# A minibinder against a putative restriction endonuclease domain

The target was a putative restriction endonuclease domain-containing protein from Gammaproteobacteria.

Target sequence, possibly one domain of the protein: METKNQALLRACTLDDYLAQERVAEIRHEYLDGMVYDMAGETLEHSTICAKVSGELYAQLKGKPCRTLSPNMKILSGVYSPGQSKGLFSYPDVAVVCEEPKFHDERRDVLLNPILIVEVLSPGTELFDRDEKFLRYRTCLDSLQNYVLISTATPMVELFQRQPRGFWLYSDAVGMDATISLPAIDCELALADIYGRVSFPVDN

Starting binder, 70 residues: RDRQTGFLILKDGVLKIHIDIIHPDGSVDKETLIFDNPEVELSYDPEKDELIVRVYVNGEETPNIFSKLN

Here is the predicted structure of the unmutated complex.
Amino acid sequence: METKNQALLRACTLDDYLAQERVAEIRHEYLDGMVYDMAGETLEHSTICAKVSGELYAQLKGKPCRTLSPNMKILSGVYSPGQSKGLFSYPDVAVVCEEPKFHDERRDVLLNPILIVEVLSPGTELFDRDEKFLRYRTCLDSLQNYVLISTATPMVELFQRQPRGFWLYSDAVGMDATISLPAIDCELALADIYGRVSFPVDN
Amino acid sequence: RDRQTGFLILKDGVLKIHIDIIHPDGSVDKETLIFDNPEVELSYDPEKDELIVRVYVNGEETPNIFSKLN
């Protein structure tokens, strides 16, 4: 979260957030009673997100899984009216396989993604690595792969769920590397997802 | 009963094990274990539903942190 807009009023409940978010003009994420504006997107971030989505869409054809846009809300936590504990997020890419489960009949809050991708930015990287991942691995029993994609260098990191709530880390570094996403039987070539992406120059 | 979660990173000859202990009241204690040049064995015991991580430093096994439930 690059820009934070602290609640102008009291901290809100999960119910308050969802009711307001469903009619909001811009998207907000939510953590434990606090609502956060979502940062604007750079060309590089947008390009990587689009390329990852396109690669996964192509490889998932004919499989019972689908790639979801960043407008799908994901709830990490147990929804209880009047409670504030929980995370509502909009991952850069999410994948769900049959049978998708939703908070309610509007089908705009997904409960069971199998894979989440976050494309890192300087303002959000610490949260994506720490608290967000903690909520994902403790609340999303369906989640098998958590993917972090750097915008600073050609690097993709993968956390793979193991028994008993633990996860194994691996990475792929450099434009000629590939990384497998075993939960969905897909593969990402860094040359494909970083094509035409410029990286910051270290002078 | 406490819950445990976390992740393991093996990189550049260093193993880091990040452990979160989630208490029933929702509070979280965090621990990081760091081993230089370890030899690591991972296995799963289906009878106990346990991830077994055996870490050896200089040929000596350290305690298995994932199989200890009391």

The target's site combined a strand running through F166, W167, L168 and Y169, the preceding turn around P163, R164 and G165, and a helical patch carrying F133, L134, R137 and T138. The binder's first strand paired with the target strand through the backbones of G6 and L8.

No binding measurements enter this account; every structure and effect was predicted. Each candidate was made from the best design so far, the baseline, and compared with it.

## Candidate 1: G6T and E50D

Under G6T and E50D, predicted affinity fell sharply. Binder G6 had made backbone hydrogen bonds with target G165 and W167, whereas E50, on the fifth strand, only grazed target R164. The candidate could not be placed reliably on the target. Threonine may have crowded the strand pairing, but the substitutions were not separated.

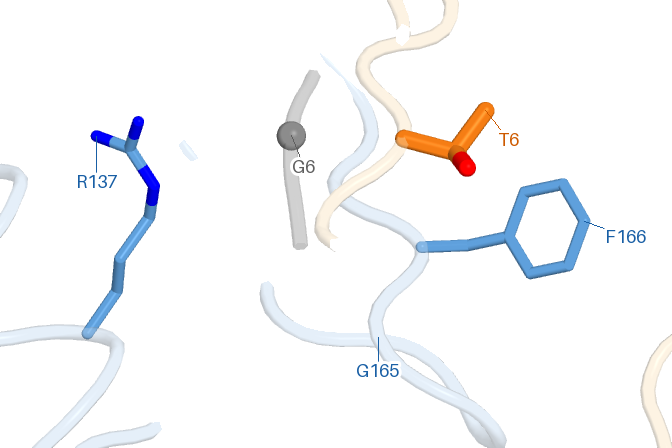
G6T beside target R137, G165 and F166, with the old side chain gray, the new one orange and target residues blue. Dashes in these pictures mark polar contacts in a single prediction; the description keeps to bonds found in a majority of the models.

## Candidate 2: D20T and L51F

With D20T and L51F present, the binder's hold was predicted to tighten. On the fifth strand, L51 had only brushed target Q162, P163, R164 and F166; the larger phenylalanine rested against them all. On the second strand, T20 kept the contact with target L134 but gave up aspartate's salt bridge to R137. Target R164 also gained a salt bridge with binder D49 and a backbone hydrogen bond with N70. Better filling around the turn probably helped, although either substitution could have contributed. Both entered the baseline.

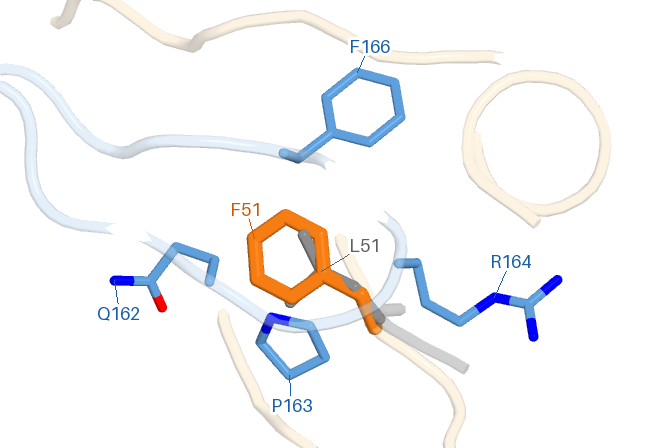
L51F with target Q162, P163, R164 and F166.

## Candidate 3: F51G

The F51G candidate was expected to bind far less avidly than the baseline. Removing the ring left only a glancing contact with target P163. Binder Q4, Y44 and N70 also lost their respective contacts with target F166, P163 and R164, suggesting that bulk at position 51 helped seat the surrounding interface.

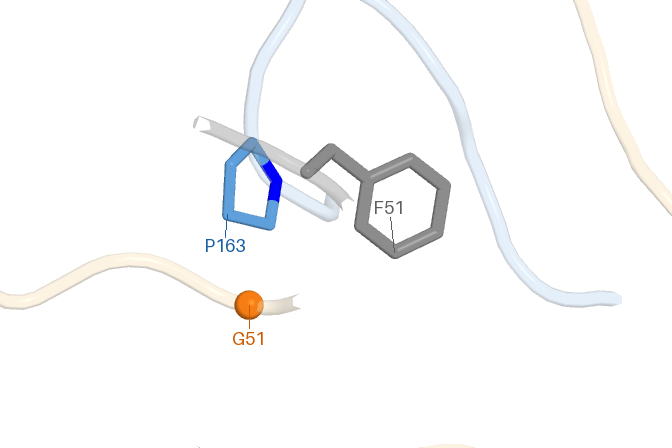
F51G near target P163, with the old binder laid onto the new pose.

## Candidate 4: N64F

Under N64F, computed affinity moved upward. Neither side chain at this sixth-strand position made a lasting target contact. Nearby, binder F66 came to lie against target F166, while L69 left it and N70 lost its hydrogen bond with target R164. The benefit may have come from rearranging the binder's C-terminal end, though the contacts did not settle this. N64F was carried forward.

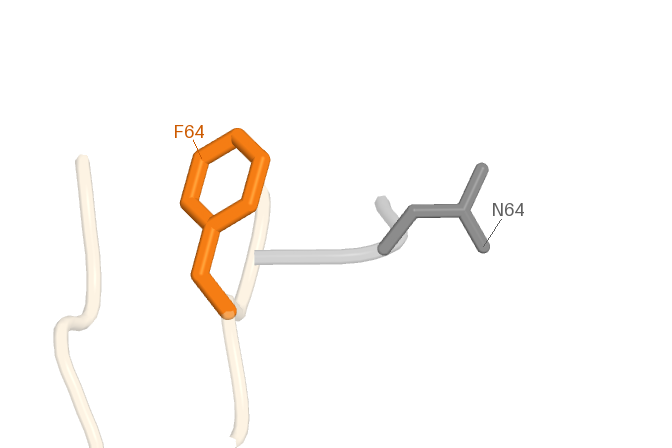
N64F, with the old binder laid onto the new pose and no target residue close enough to draw.

## Candidate 5: Q4M, E31F and K68E

With Q4M, E31F and K68E in place, the modelled hold loosened greatly. First-strand residue 4 still touched target F166, and third-strand residue 31 still had no steady partner. Loop residue 68 exchanged a faint contact with target R164 for faint ones with Q160 and Q162. Farther away, binder F7, L42 and Y44 lost contact with target R137, L168 and P163, respectively. This suggested a shift in seating without identifying the substitution responsible.

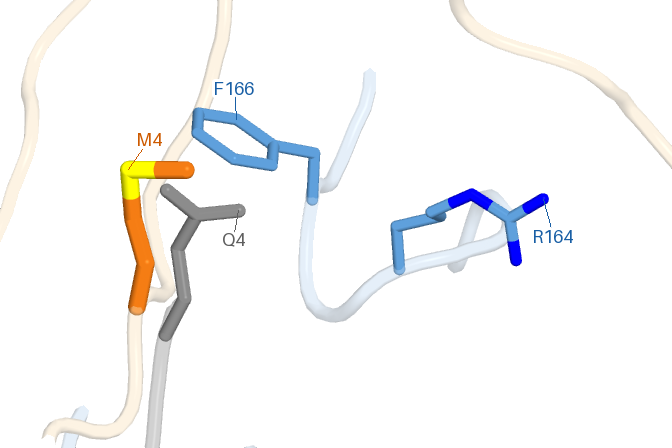
Q4M with target R164 and F166.

## Candidate 6: R3W and Q4E

The candidate carrying R3W and Q4E was predicted to bind much less avidly than the baseline. In the first strand, R3 had lain against target T138 and hydrogen-bonded to its backbone; tryptophan scarcely reached it. E4 stayed against target F166, bringing a charge beside an aromatic ring. Either change could have been costly. Binder F7, L42 and Y44 lost the same contacts as in candidate 5, and new ones from T20, P63 and F64 evidently did not compensate.

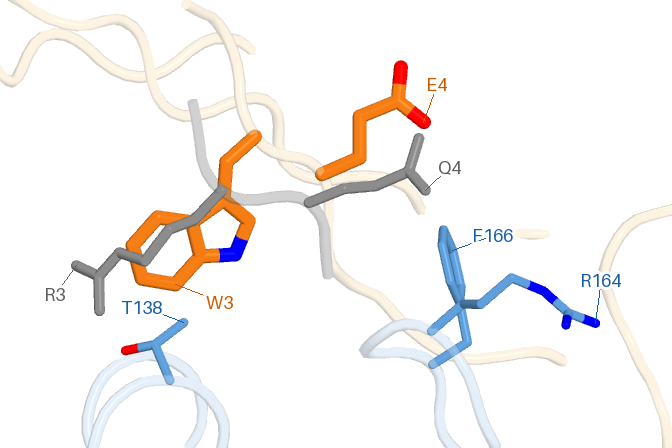
Q4E and R3W with target T138, R164 and F166.

## Candidate 7: F7K, F51L and K68E

Under F7K, F51L and K68E, predicted affinity dropped steeply. The binder adopted a different pose, in which none of the substituted residues held a steady target contact. First-strand F7 had nestled among target F133, R137, F159 and W167, a largely aromatic patch with a positive charge that should suit lysine poorly. F51L simultaneously removed the ring at the target's turn. Losing both aromatic anchors plausibly dislodged the binder, but the individual costs remained unknown.

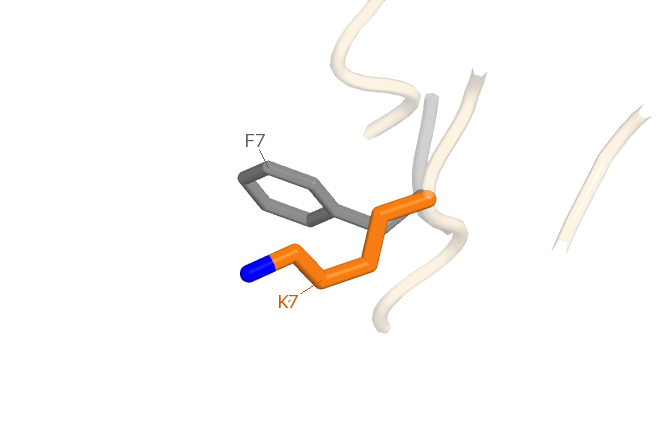
F7K, with the old binder laid onto the new pose and no target residue within drawing distance.

## Candidate 8: Q4M

With Q4M alone, the binder's grip was expected to loosen greatly. Methionine touched target F166 as glutamine had, and binder T20 gained a hydrogen bond to target R137. However, the losses at binder F7, L42 and Y44 recurred. Q4M was therefore enough to reproduce the damage seen in candidate 5, although its own contact did not explain why.

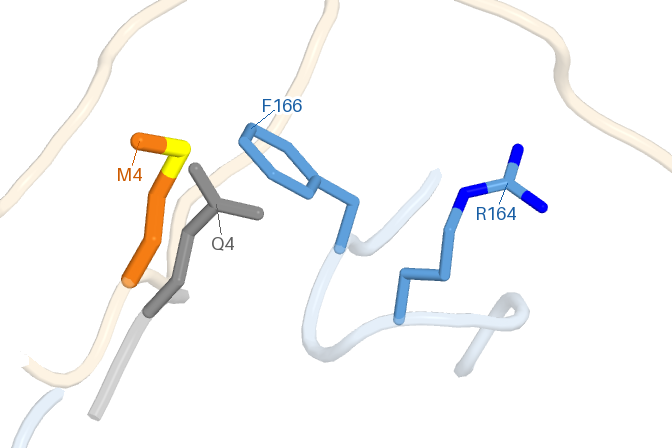
Q4M beside target R164 and F166.

## Candidate 9: Q4I, P63I and K68E

The candidate with Q4I, P63I and K68E was predicted to bind more avidly than the baseline. I4 retained the contact with target F166, sixth-strand residue 63 still had no steady partner, and E68 skimmed target R164 as lysine had. Binder T20 gained a hydrogen bond to target R137.

Beta-branched isoleucine favors strands, which might explain why it was accommodated at position 4 when methionine was not. Glutamate should also suit a nearby arginine better than lysine does. None of these effects was isolated, and all three substitutions joined the baseline.

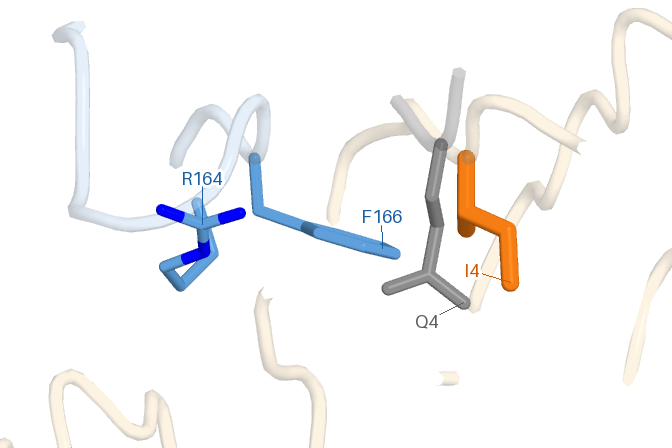
Q4I with target R164 and F166.

## Candidate 10: I17Y

Under I17Y, computed affinity moved far downward. Second-strand I17 had been at the fringe of target F166. Tyrosine made fuller contact, but binder I19 lost its own contact with that ring. The larger side chain may have displaced a well-fitted neighbor, a cost apparently not repaid by binder L8 reaching target L168.

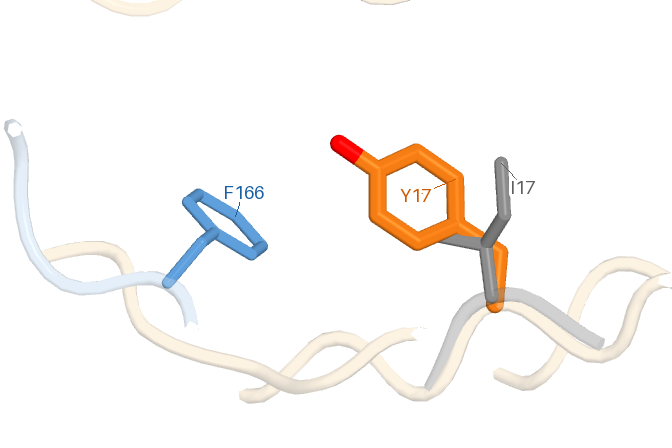
I17Y with target F166.

## Candidate 11: G6L and I9M

With G6L and I9M present, the predicted hold weakened drastically. In the baseline, binder G6 paired with target G165 and W167, and I9 leaned on target Y169. No trustworthy pose emerged, so the new contacts could not be read. Obstruction at position 6 would fit candidate 1, although I9M may have contributed.

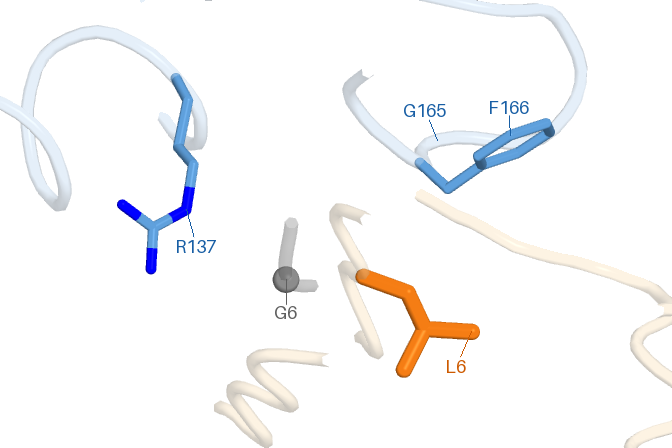
G6L with target R137, G165 and F166.

## Candidate 12: L42N

The L42N candidate was expected to bind less avidly than the baseline. This fourth-strand position still contacted target L168, but a polar amide is probably a poorer partner for leucine than another leucine is. Binder L8 gained contact with L168, while F51 slipped off target P163.

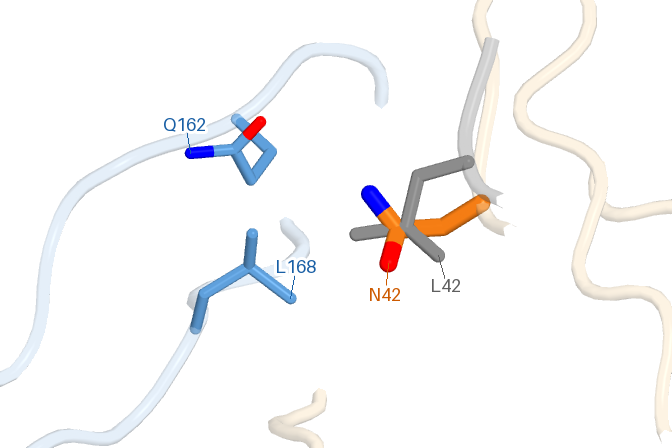
L42N with target Q162 and L168.

## Candidate 13: G6D

Under G6D, modelled affinity fell a long way. Aspartate preserved the backbone hydrogen bonds with target G165 and W167 and added contact with F166. However, binder I4 left F166, and R3 abandoned target T138 to sit near the like charges of target K85 and R135. This single substitution suggested that a side chain at position 6 could disturb the start of the strand even when the pairing survived.

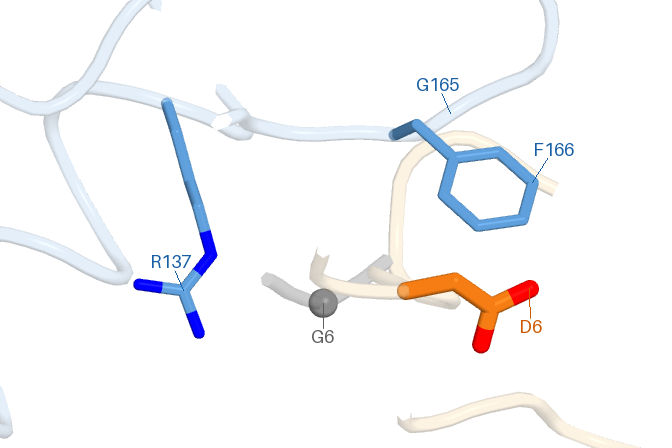
G6D with target R137, G165 and F166.

## Candidate 14: L8W

With L8W in place, the binder's hold was predicted to slacken greatly. Tryptophan kept leucine's backbone bonds to target W167 and Y169 and its contact with F166, and it also reached L168. Meanwhile binder F7, L42 and F51 lost target R137, L168 and Q162, respectively. The indole was probably too large for the space it shared with its neighbors.

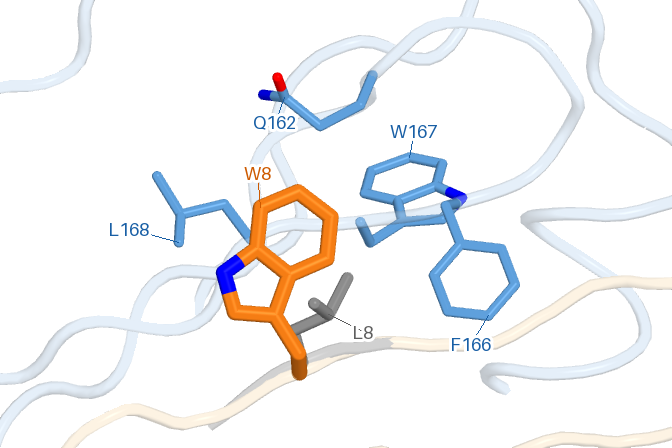
L8W with target Q162, F166, W167 and L168.

## Candidate 15: L8Q, D49Q and F51L

The candidate combining L8Q, D49Q and F51L was expected to bind far less avidly than the baseline. Its position on the target was too uncertain to interpret. The substitutions made the side chain facing target F166 polar, removed the charge paired with target R164, and shrank the residue covering the turn. Any of these could have contributed.

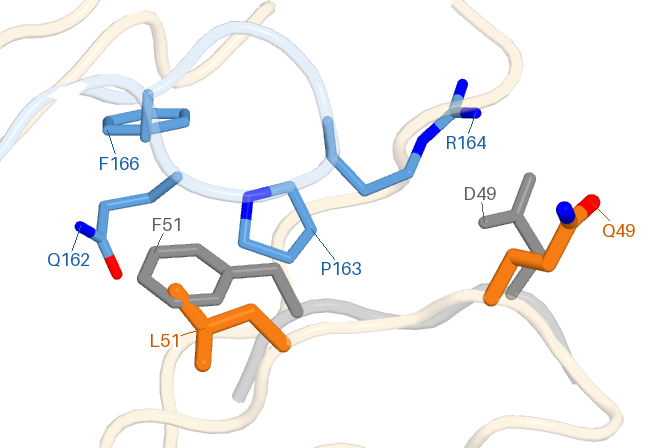
F51L and D49Q with target Q162, P163, R164 and F166, the candidate laid onto the earlier design's pose.

## The best design

Candidate 9 was the best overall, carrying Q4I, D20T, L51F, P63I, N64F and K68E. It was predicted to bind far better than the starting design, with a confidently modelled interface.

Final sequence: RDRITGFLILKDGVLKIHITIIHPDGSVDKETLIFDNPEVELSYDPEKDEFIVRVYVNGEETIFIFSELN

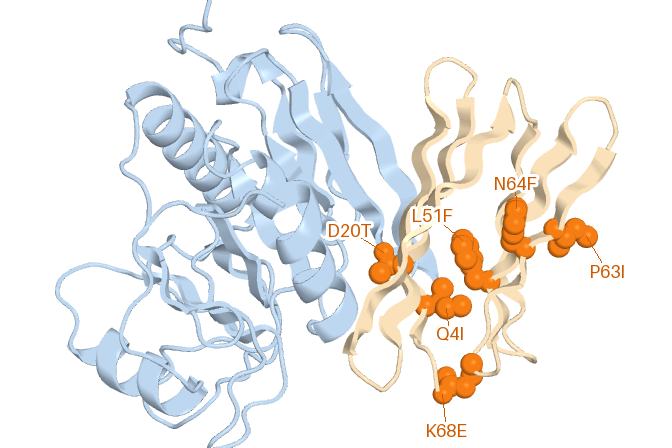
The final complex, with the target pale blue, the binder pale orange and side chains that differ from the start as orange spheres.

## What this target wants from a binder

The predictions favored a binder strand paired along target G165 to Y169, with glycine at position 6 and leucine at 8. Binder F7 occupied the patch around target F133 and W167, F51 covered the turn, and nonpolar L42 met target L168. Binder I4, L8, I19, F51 and F66 gathered around target F166.

The favored design also had polar links, none tested alone: binder R3 to target T138, T5 and T20 to target R137, and salt bridges from binder K11, K30 and D49 to target D171, D130 and R164, respectively.

The predictions argued against adding a side chain at binder position 6, removing it at 51, or placing methionine at 4, a polar residue at 42 or a large aromatic at 8 or 17. Extra contact at one position was a poor bargain when established contacts around it were lost.